User: I have an antibody Fv and its target, a lipocalin family protein from Hymenobacter.

Target: MKRFALLALSAATLLATACKKDSENTPAPQPKTTEQLLSANVWRMTAITANPGLQTSTGAIVTDIYPFVPNCTKDDTQQFVASGQFKMDEGASKCDTNDPQTTTGTWTSAKSGNDTNVNVTVSGGTLHLKVLEVSDTQLKVVTNDDVFGIGTGTSVAYTLTYTKQ

Starting design: VH: QVQLQQSGPELVRPGVSVKISCKGSGYTFTVPPLHWVKQSHAKSLEWIGVFILPFDLTNYNQKFKGRATMTVDKSSSTAYMELARLTSEDSAIYYCARDSRGIFYTRPMAYWGQGTSVTVSS VL: DIVLTQSPASLAVSLGQRATISCRASESVYNGYGDGLNWFQQKPGQPPKLLISAASNPASGVPARFIGSGSGTDFSLNIHPVEEDDTAMYFCQQDKSSTYTFGGGTKLEIK

Structure prediction before any mutation:
Amino acid sequence: MKRFALLALSAATLLATACKKDSENTPAPQPKTTEQLLSANVWRMTAITANPGLQTSTGAIVTDIYPFVPNCTKDDTQQFVASGQFKMDEGASKCDTNDPQTTTGTWTSAKSGNDTNVNVTVSGGTLHLKVLEVSDTQLKVVTNDDVFGIGTGTSVAYTLTYTKQ
Amino acid sequence: QVQLQQSGPELVRPGVSVKISCKGSGYTFTVPPLHWVKQSHAKSLEWIGVFILPFDLTNYNQKFKGRATMTVDKSSSTAYMELARLTSEDSAIYYCARDSRGIFYTRPMAYWGQGTSVTVSS
Amino acid sequence: DIVLTQSPASLAVSLGQRATISCRASESVYNGYGDGLNWFQQKPGQPPKLLISAASNPASGVPARFIGSGSGTDFSLNIHPVEEDDTAMYFCQQDKSSTYTFGGGTKLEIK
Repeated sequence: MKRFALLALSAATLLATACKKDSENTPAPQPKTTEQLLSANVWRMTAITANPGLQTSTGAIVTDIYPFVPNCTKDDTQQFVASGQFKMDEGASKCDTNDPQTTTGTWTSAKSGNDTNVNVTVSGGTLHLKVLEVSDTQLKVVTNDDVFGIGTGTSVAYTLTYTKQ
Repeated sequence: QVQLQQSGPELVRPGVSVKISCKGSGYTFTVPPLHWVKQSHAKSLEWIGVFILPFDLTNYNQKFKGRATMTVDKSSSTAYMELARLTSEDSAIYYCARDSRGIFYTRPMAYWGQGTSVTVSS
Repeated sequence: DIVLTQSPASLAVSLGQRATISCRASESVYNGYGDGLNWFQQKPGQPPKLLISAASNPASGVPARFIGSGSGTDFSLNIHPVEEDDTAMYFCQQDKSSTYTFGGGTKLEIK
């Protein structure tokens, strides 16, 4: 739990879009920025994978870890508000009666080379995400943060896939 | 509310094992990691290990590896820690403690059991 | 293992004054996410109680007079103003490495 759920932050914008010159009388539609796409939807996690895979207590190696996510967290939602606010909601079910229904924090983004990095800060820490893909319907990120609290010196890359709510 | 209820005191002879239980209530038992911690008479605290419940993963302090065994019965929301080959140095209070469930990894060992006193006659 | 050295081992502070407890780590406890340094209070006959997580984040219900600070290897817990109820043992703890460790503890007494 101490590295289980979360998060992000960053203030940079990505504007490296191709210009279109296909109409003399109407401007070409502008491509949405990564930040605009992040902010366009409320997101729910629908997949999570580990690379390298995690070794379970029986010795099995598991790379698809979504089946191990408790059902009470599968209805959680995340929202990147355009103002830089980050919102999480427990959805219809809570895992812990002491948890708040909604938790807020901040998010920022920054471009580093060809990568877009998103940091989410909620009280108690900052999650470091790299955006692999974002569209109107899907968000895919990767993090090397120890999101499950395994506490290893081994770097594990977790790829999280979110679908628009 | 969130409660971790541990088994009662143990008085044992050297060389045997002890198995301590920790029953969780007031939360989804299979979500937060559960830790075991030893507190000796010198008041020092030692981390024994963690059981990461969604994945049935364990991570042990090397000092206790091979002597301590952490297990879980998910159907009864009960965790166990068994410590083998006891000596007088194992006389201590043993705690279970769970992480808080947050949006991030930020409130480790936020809820503690009441402790189980183990006395190893020397 | 990361060694946490607390100082002082014992501290007597007058009511209303400031208590400062130091925790020094043998190596950085920054875990890529935040500083993995926590503070616990333990009153006699009770289990430890989480006061501060991630160096400076107070746990639920912890009075504002408990302030954690520091980064990397050097951390402190400040209690100001100290109250009678603050008589306890205080422990720092790190969760950066695969083996969690605790400081040796600091006994705070109010005089």

How does the antibody sit?

Expert: All structures and binding outcomes here are computed predictions, not measurements. H: and L: mark the antibody's heavy and light chains, unprefixed residues belong to the target, and numbering is sequential along each chain.

In CDR-H1, H:Thr28 hydrogen-bonds to the Cys95 backbone. In CDR-H2, H:Phe55 rests on hydrophobic Ile65, Phe68 and Phe148. CDR-H3 forms salt bridges from H:Arg98 to Asp96 and from H:Arg101 to Glu90 and Asp99, while H:Phe104 meets Val120, Val122 and Leu127. In CDR-L1, L:Tyr33 pairs its backbone with that of Thr126.

User: How does H:Arg101Asn/H:Ile103Phe/H:Phe104Gly rank against the start?

Expert: Far below it in predicted binding, so the start remains the working design. This CDR-H3 mutant gives up a salt-bridging arginine and the ring against Val120, Val122 and Leu127. Either loss could matter, but the mutant cannot be placed reliably, so its contacts are unknown.

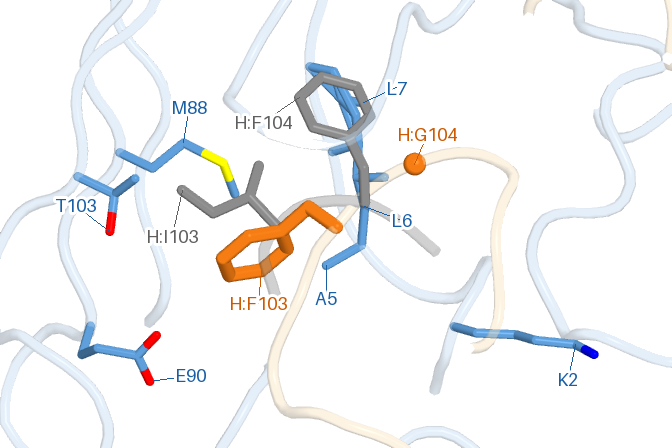
H:Ile103Phe/H:Phe104Gly laid onto the earlier pose near Met88 and Glu90, with old side chains gray, new ones orange and target residues blue. Only one of the repeated predictions is pictured each time, with dashes for its possible hydrogen bonds; the description keeps to bonds found in a majority of the models.

User: Is H:Arg107Phe harmful or helpful?

Expert: Harmful, the prediction suggests, and it is dropped. Both side chains only graze Ser123 from CDR-H3, so the contacts do not explain the decline.

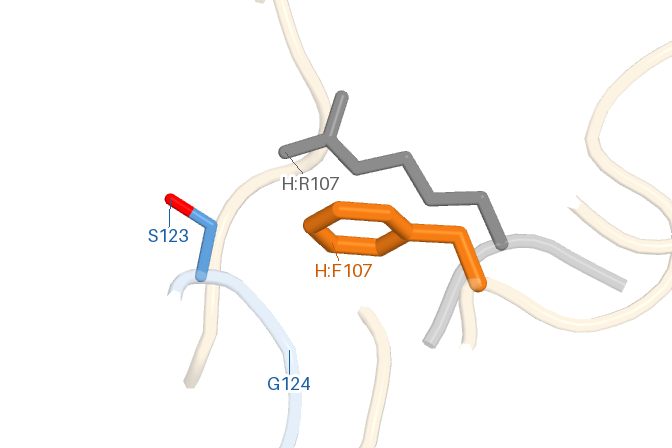
H:Arg107Phe beside Ser123 and Gly124.

User: Does H:Gly102Phe/H:Ile103Phe/L:Tyr33Met hurt binding?

Expert: No, predicted binding improves greatly, and this becomes the working design. The pose shifts, and previously unengaged CDR-H3 positions reach the target: H:Phe102 meets Phe148, and H:Phe103 meets Val147, Phe148 and Leu160. L:Met33 keeps the backbone bond to Thr126 but trades Gly125 and Leu127 for Asp145 and Asp146. Burying more hydrophobic surface plausibly helps, though no single mutation can take the credit.

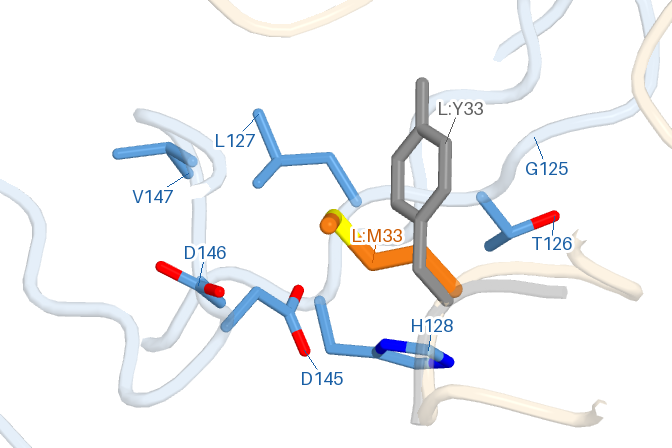
L:Tyr33Met near Thr126, Asp145 and Asp146.

User: Where does H:Tyr27Phe/H:Arg101Pro rank?

Expert: About level with the working design in the predictions, and it is not kept. H:Phe27 loses the tyrosine's contact with Asp96. H:Pro101 touches Cys95, replacing salt bridges that by now involve Asp76 and Glu90. As the pose shifts, H:Thr28 loses its bonds to Cys95 while H:Arg107 pairs with Asp99, so gains may offset losses.

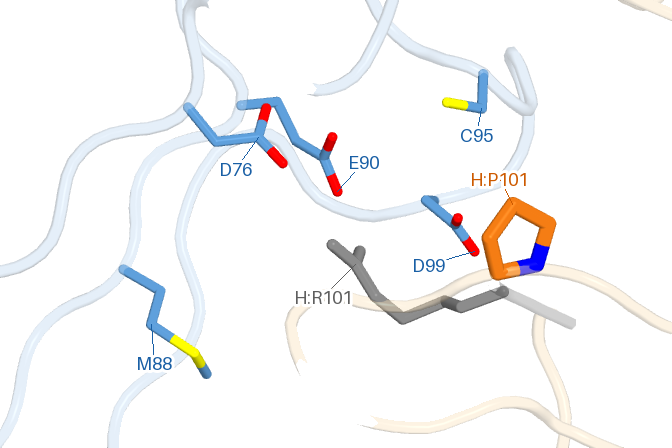
H:Arg101Pro with Asp76, Glu90 and Cys95.

User: Is H:Val31Ala/H:Pro32Tyr harmful or helpful?

Expert: Helpful, as modelled, and both CDR-H1 mutations carry forward. H:Ala31 still touches Pro70 and Cys95, while H:Tyr32 lies against Cys95 and Asp96, where proline had no lasting contact. Covering more of this loop may outweigh the contacts with Leu54, Phe148 and Ile150 lost as the pose adjusts.

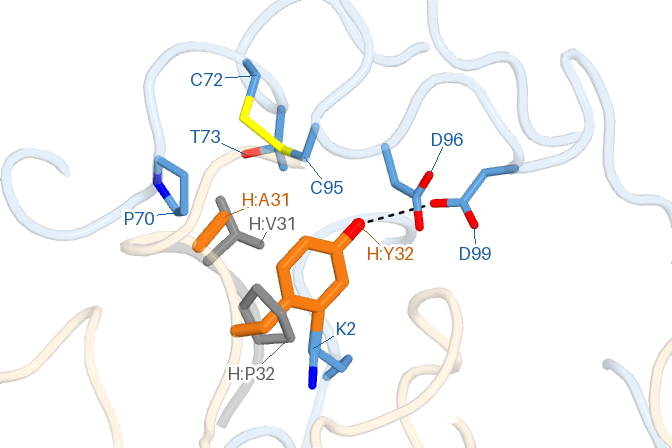
H:Val31Ala/H:Pro32Tyr near Pro70, Cys95 and Asp96.

User: Does H:Tyr32Phe/H:Phe102Asn/H:Phe104Tyr hurt?

Expert: No, predicted binding is essentially unchanged, and the working design stays. H:Phe32 keeps Cys95 and Asp96, suggesting the hydroxyl is dispensable. H:Phe102 has no stable partner at this stage, nor does its replacement. H:Tyr104 exchanges Leu127 for Met88.

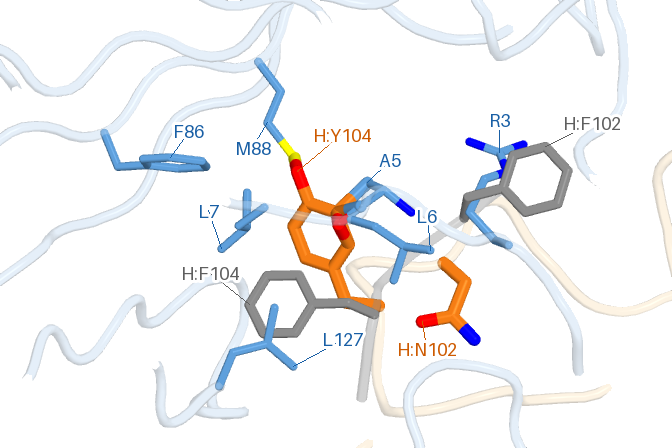
H:Phe102Asn/H:Phe104Tyr with Phe86, Met88 and Leu127.

User: How should H:Asp56His/L:Ala54Asn be ranked?

Expert: Roughly level in predicted binding, so it is set aside. H:His56 hydrogen-bonds to Ser57 through its backbone just as aspartate does, which may explain the tolerance. In CDR-L2, L:Asn54 only skims Ser123 through Gly125, much as alanine skims Ser123.

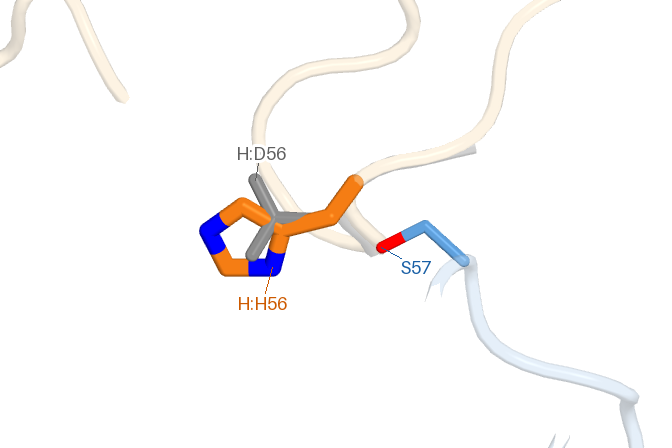
H:Asp56His beside Ser57.

User: Is H:Thr106Pro harmful or helpful?

Expert: Helpful, by the prediction, and it joins the working design. Threonine has no consistent contact, whereas proline settles against Ser123. Elsewhere, H:Phe102 gains Pro70 and Phe148, and H:Phe55 regains Leu54. Proline restricts the backbone, so it may hold CDR-H3 in a shape that suits this surface.

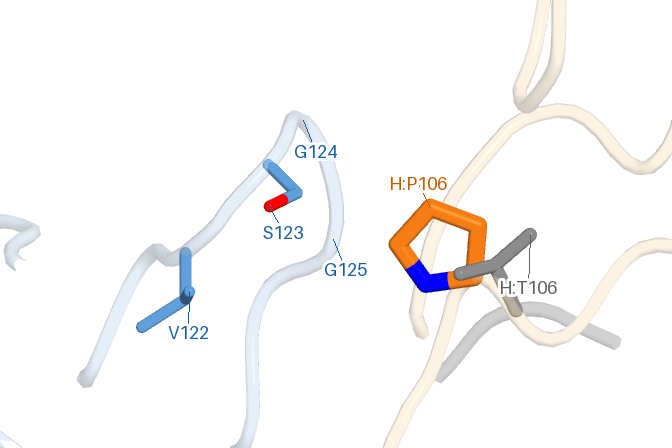
H:Thr106Pro near Val122, Ser123 and Gly124.

User: Does H:Ala31Thr/H:Pro106His/L:Met33Asn hurt binding?

Expert: Yes, predicted binding falls sharply, and the mutant is dropped. H:Thr31 keeps alanine's partners, but H:His106 moves from Ser123 to Gly125. L:Asn33 touches His128 and hydrogen-bonds to Asp145, giving up the backbone pairing with Thr126. Losing that pairing, the proline or both could be responsible.

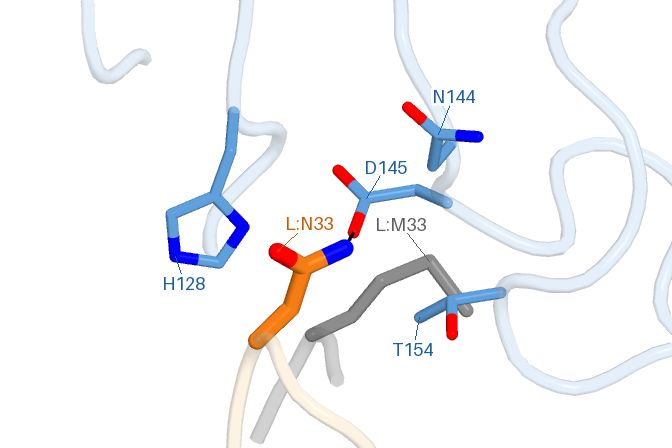
L:Met33Asn near His128 and Asp145, with the old binder laid onto the new pose.

User: Where does H:Phe55Glu/H:Phe103Trp/H:Arg107Lys rank?

Expert: Far below the working design in the predictions, so nothing carries forward. H:Glu55 loses Leu54 and Ile150 and puts a charge against Ile65, Phe68 and Phe148, probably a costly place for it. H:Trp103 loses Phe148, and H:Lys107 lacks the bond that arginine now makes to the Asp146 backbone. Their effects cannot be separated.

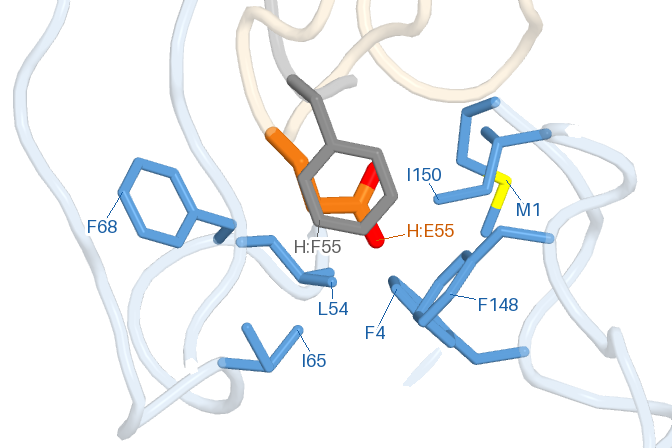
H:Phe55Glu among Leu54, Ile65, Phe68, Phe148 and Ile150.

User: Is H:Pro54Val harmful or helpful?

Expert: Neither, as computed, so proline stays. Valine keeps this CDR-H2 contact with Pro70 and adds Phe68. Either small nonpolar residue seems to fit, and an extra contact need not improve a design.

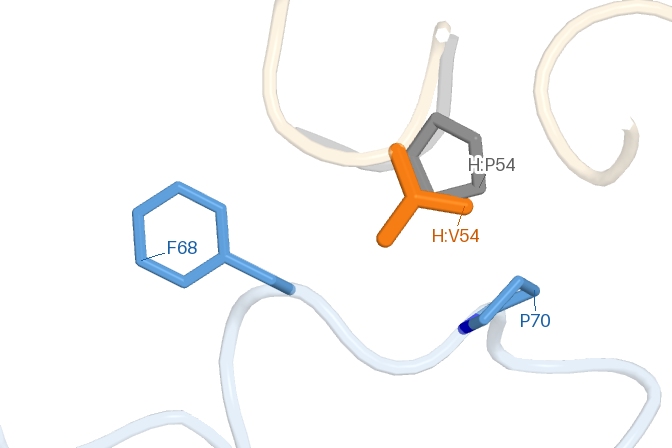
H:Pro54Val beside Phe68 and Pro70.

User: Does H:Leu57Ile/H:Tyr105Pro/L:Thr99Pro hurt?

Expert: No, binding is expected to be much the same, and the working design stands. H:Ile57 swaps Thr56 for Ile150, and neighbouring H:Thr58 gains hydrogen bonds to Ser57. H:Pro105 only brushes the target, like the tyrosine, and the CDR-L3 position stays unengaged, which may be why both accept proline.

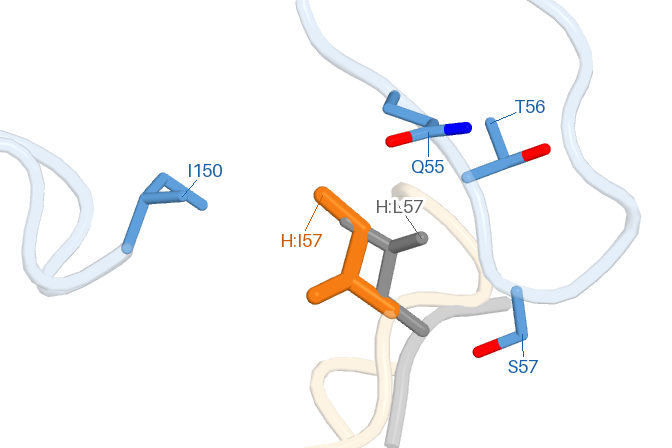
H:Leu57Ile near Thr56, Ser57 and Ile150.

User: How does H:Phe55Leu/H:Pro106Trp/L:Gly32Leu rank?

Expert: Far lower in predicted binding, and it is discarded. H:Leu55 retains Phe68 and Phe148 but misses Leu54, Ile65 and Ile150. H:Trp106 loses Ser123, and H:Arg107 releases Asp146, while L:Leu32 preserves the backbone bond to His128. Poorer coverage of the hydrophobic patch and loss of the proline are both plausible causes.

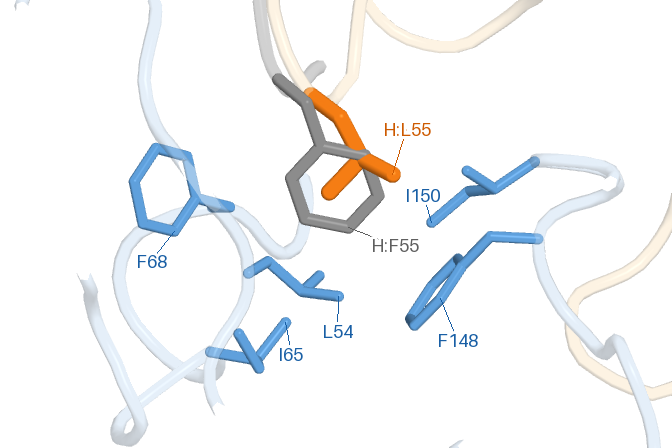
H:Phe55Leu with Ile65, Phe68 and Phe148.

User: Is H:Arg98Gln/H:Phe102Tyr harmful or helpful?

Expert: Very harmful, the prediction indicates, so neither is kept. Neutral H:Gln98 loses the salt bridge to Asp96, and H:Tyr102 leaves Pro70 and Phe148. The pose shifts, also separating H:Tyr27 from Asp96 and H:Phe103 from Phe148. The salt bridge may anchor the pose, though adding a hydroxyl near nonpolar residues could also contribute.

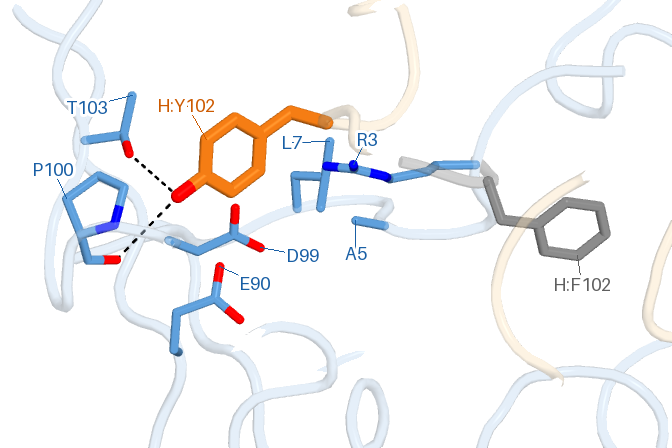
H:Phe102Tyr near Glu90 and Asp99, with the old binder laid onto the new pose.

User: Does H:Tyr32Ile/H:Pro54Lys/H:Tyr105Arg hurt binding?

Expert: Yes, it is predicted to hurt badly, and the working design stays. H:Ile32 loses Cys95 and Asp96, H:Lys54 brings a charged side chain to Phe68 and Pro70, and adjacent H:Phe55 loses Leu54 and Ile150. H:Arg105 turns a glancing position into a salt bridge with Asp146, but apparently cannot compensate, and H:Arg107 loses its own bond there.

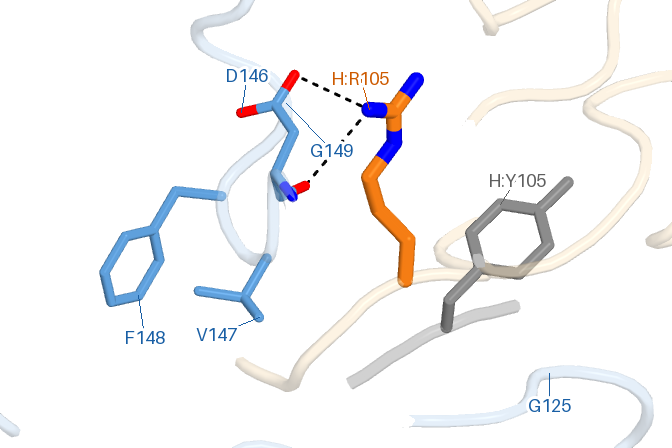
H:Tyr105Arg near Asp146, Val147 and Gly149.

User: Which design is best overall?

Expert: The one carrying H:Val31Ala/H:Pro32Tyr/H:Gly102Phe/H:Ile103Phe/H:Thr106Pro/L:Tyr33Met. It is predicted to bind far better than the start, with a confidently modelled interface.

Its sequence: VH: QVQLQQSGPELVRPGVSVKISCKGSGYTFTAYPLHWVKQSHAKSLEWIGVFILPFDLTNYNQKFKGRATMTVDKSSSTAYMELARLTSEDSAIYYCARDSRFFFYPRPMAYWGQGTSVTVSS VL: DIVLTQSPASLAVSLGQRATISCRASESVYNGMGDGLNWFQQKPGQPPKLLISAASNPASGVPARFIGSGSGTDFSLNIHPVEEDDTAMYFCQQDKSSTYTFGGGTKLEIK

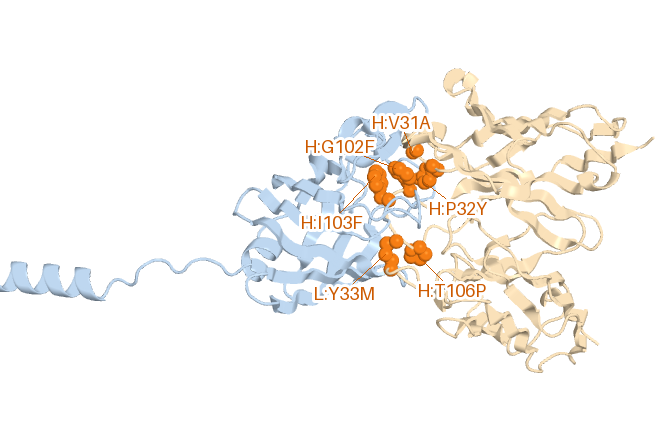
The whole final complex, with the target pale blue, the binder pale orange and side chains that differ from the start as orange spheres.

User: What does this target want from a binder?

Expert: The predictions favor aromatic coverage around Phe148, with H:Phe55 spanning the patch it forms with Leu54, Ile65, Phe68 and Ile150, and H:Phe102 and H:Phe103 alongside. At Cys95 and Asp96, they favor hydrogen bonding from H:Thr28, a ring such as H:Tyr32 and the positive charge of H:Arg98. They also favor rigid H:Pro106 against Ser123, the only gain traced to a single mutation, and backbone pairing between L:Met33 and Thr126.

They disfavor phenylalanine in place of H:Arg107. From combined mutants, and so less certainly, they argue against putting charges beside Phe68, shrinking H:Phe55, stripping the ring from H:Tyr32 or H:Phe104, neutralizing H:Arg98, or replacing H:Pro106 with something bulky.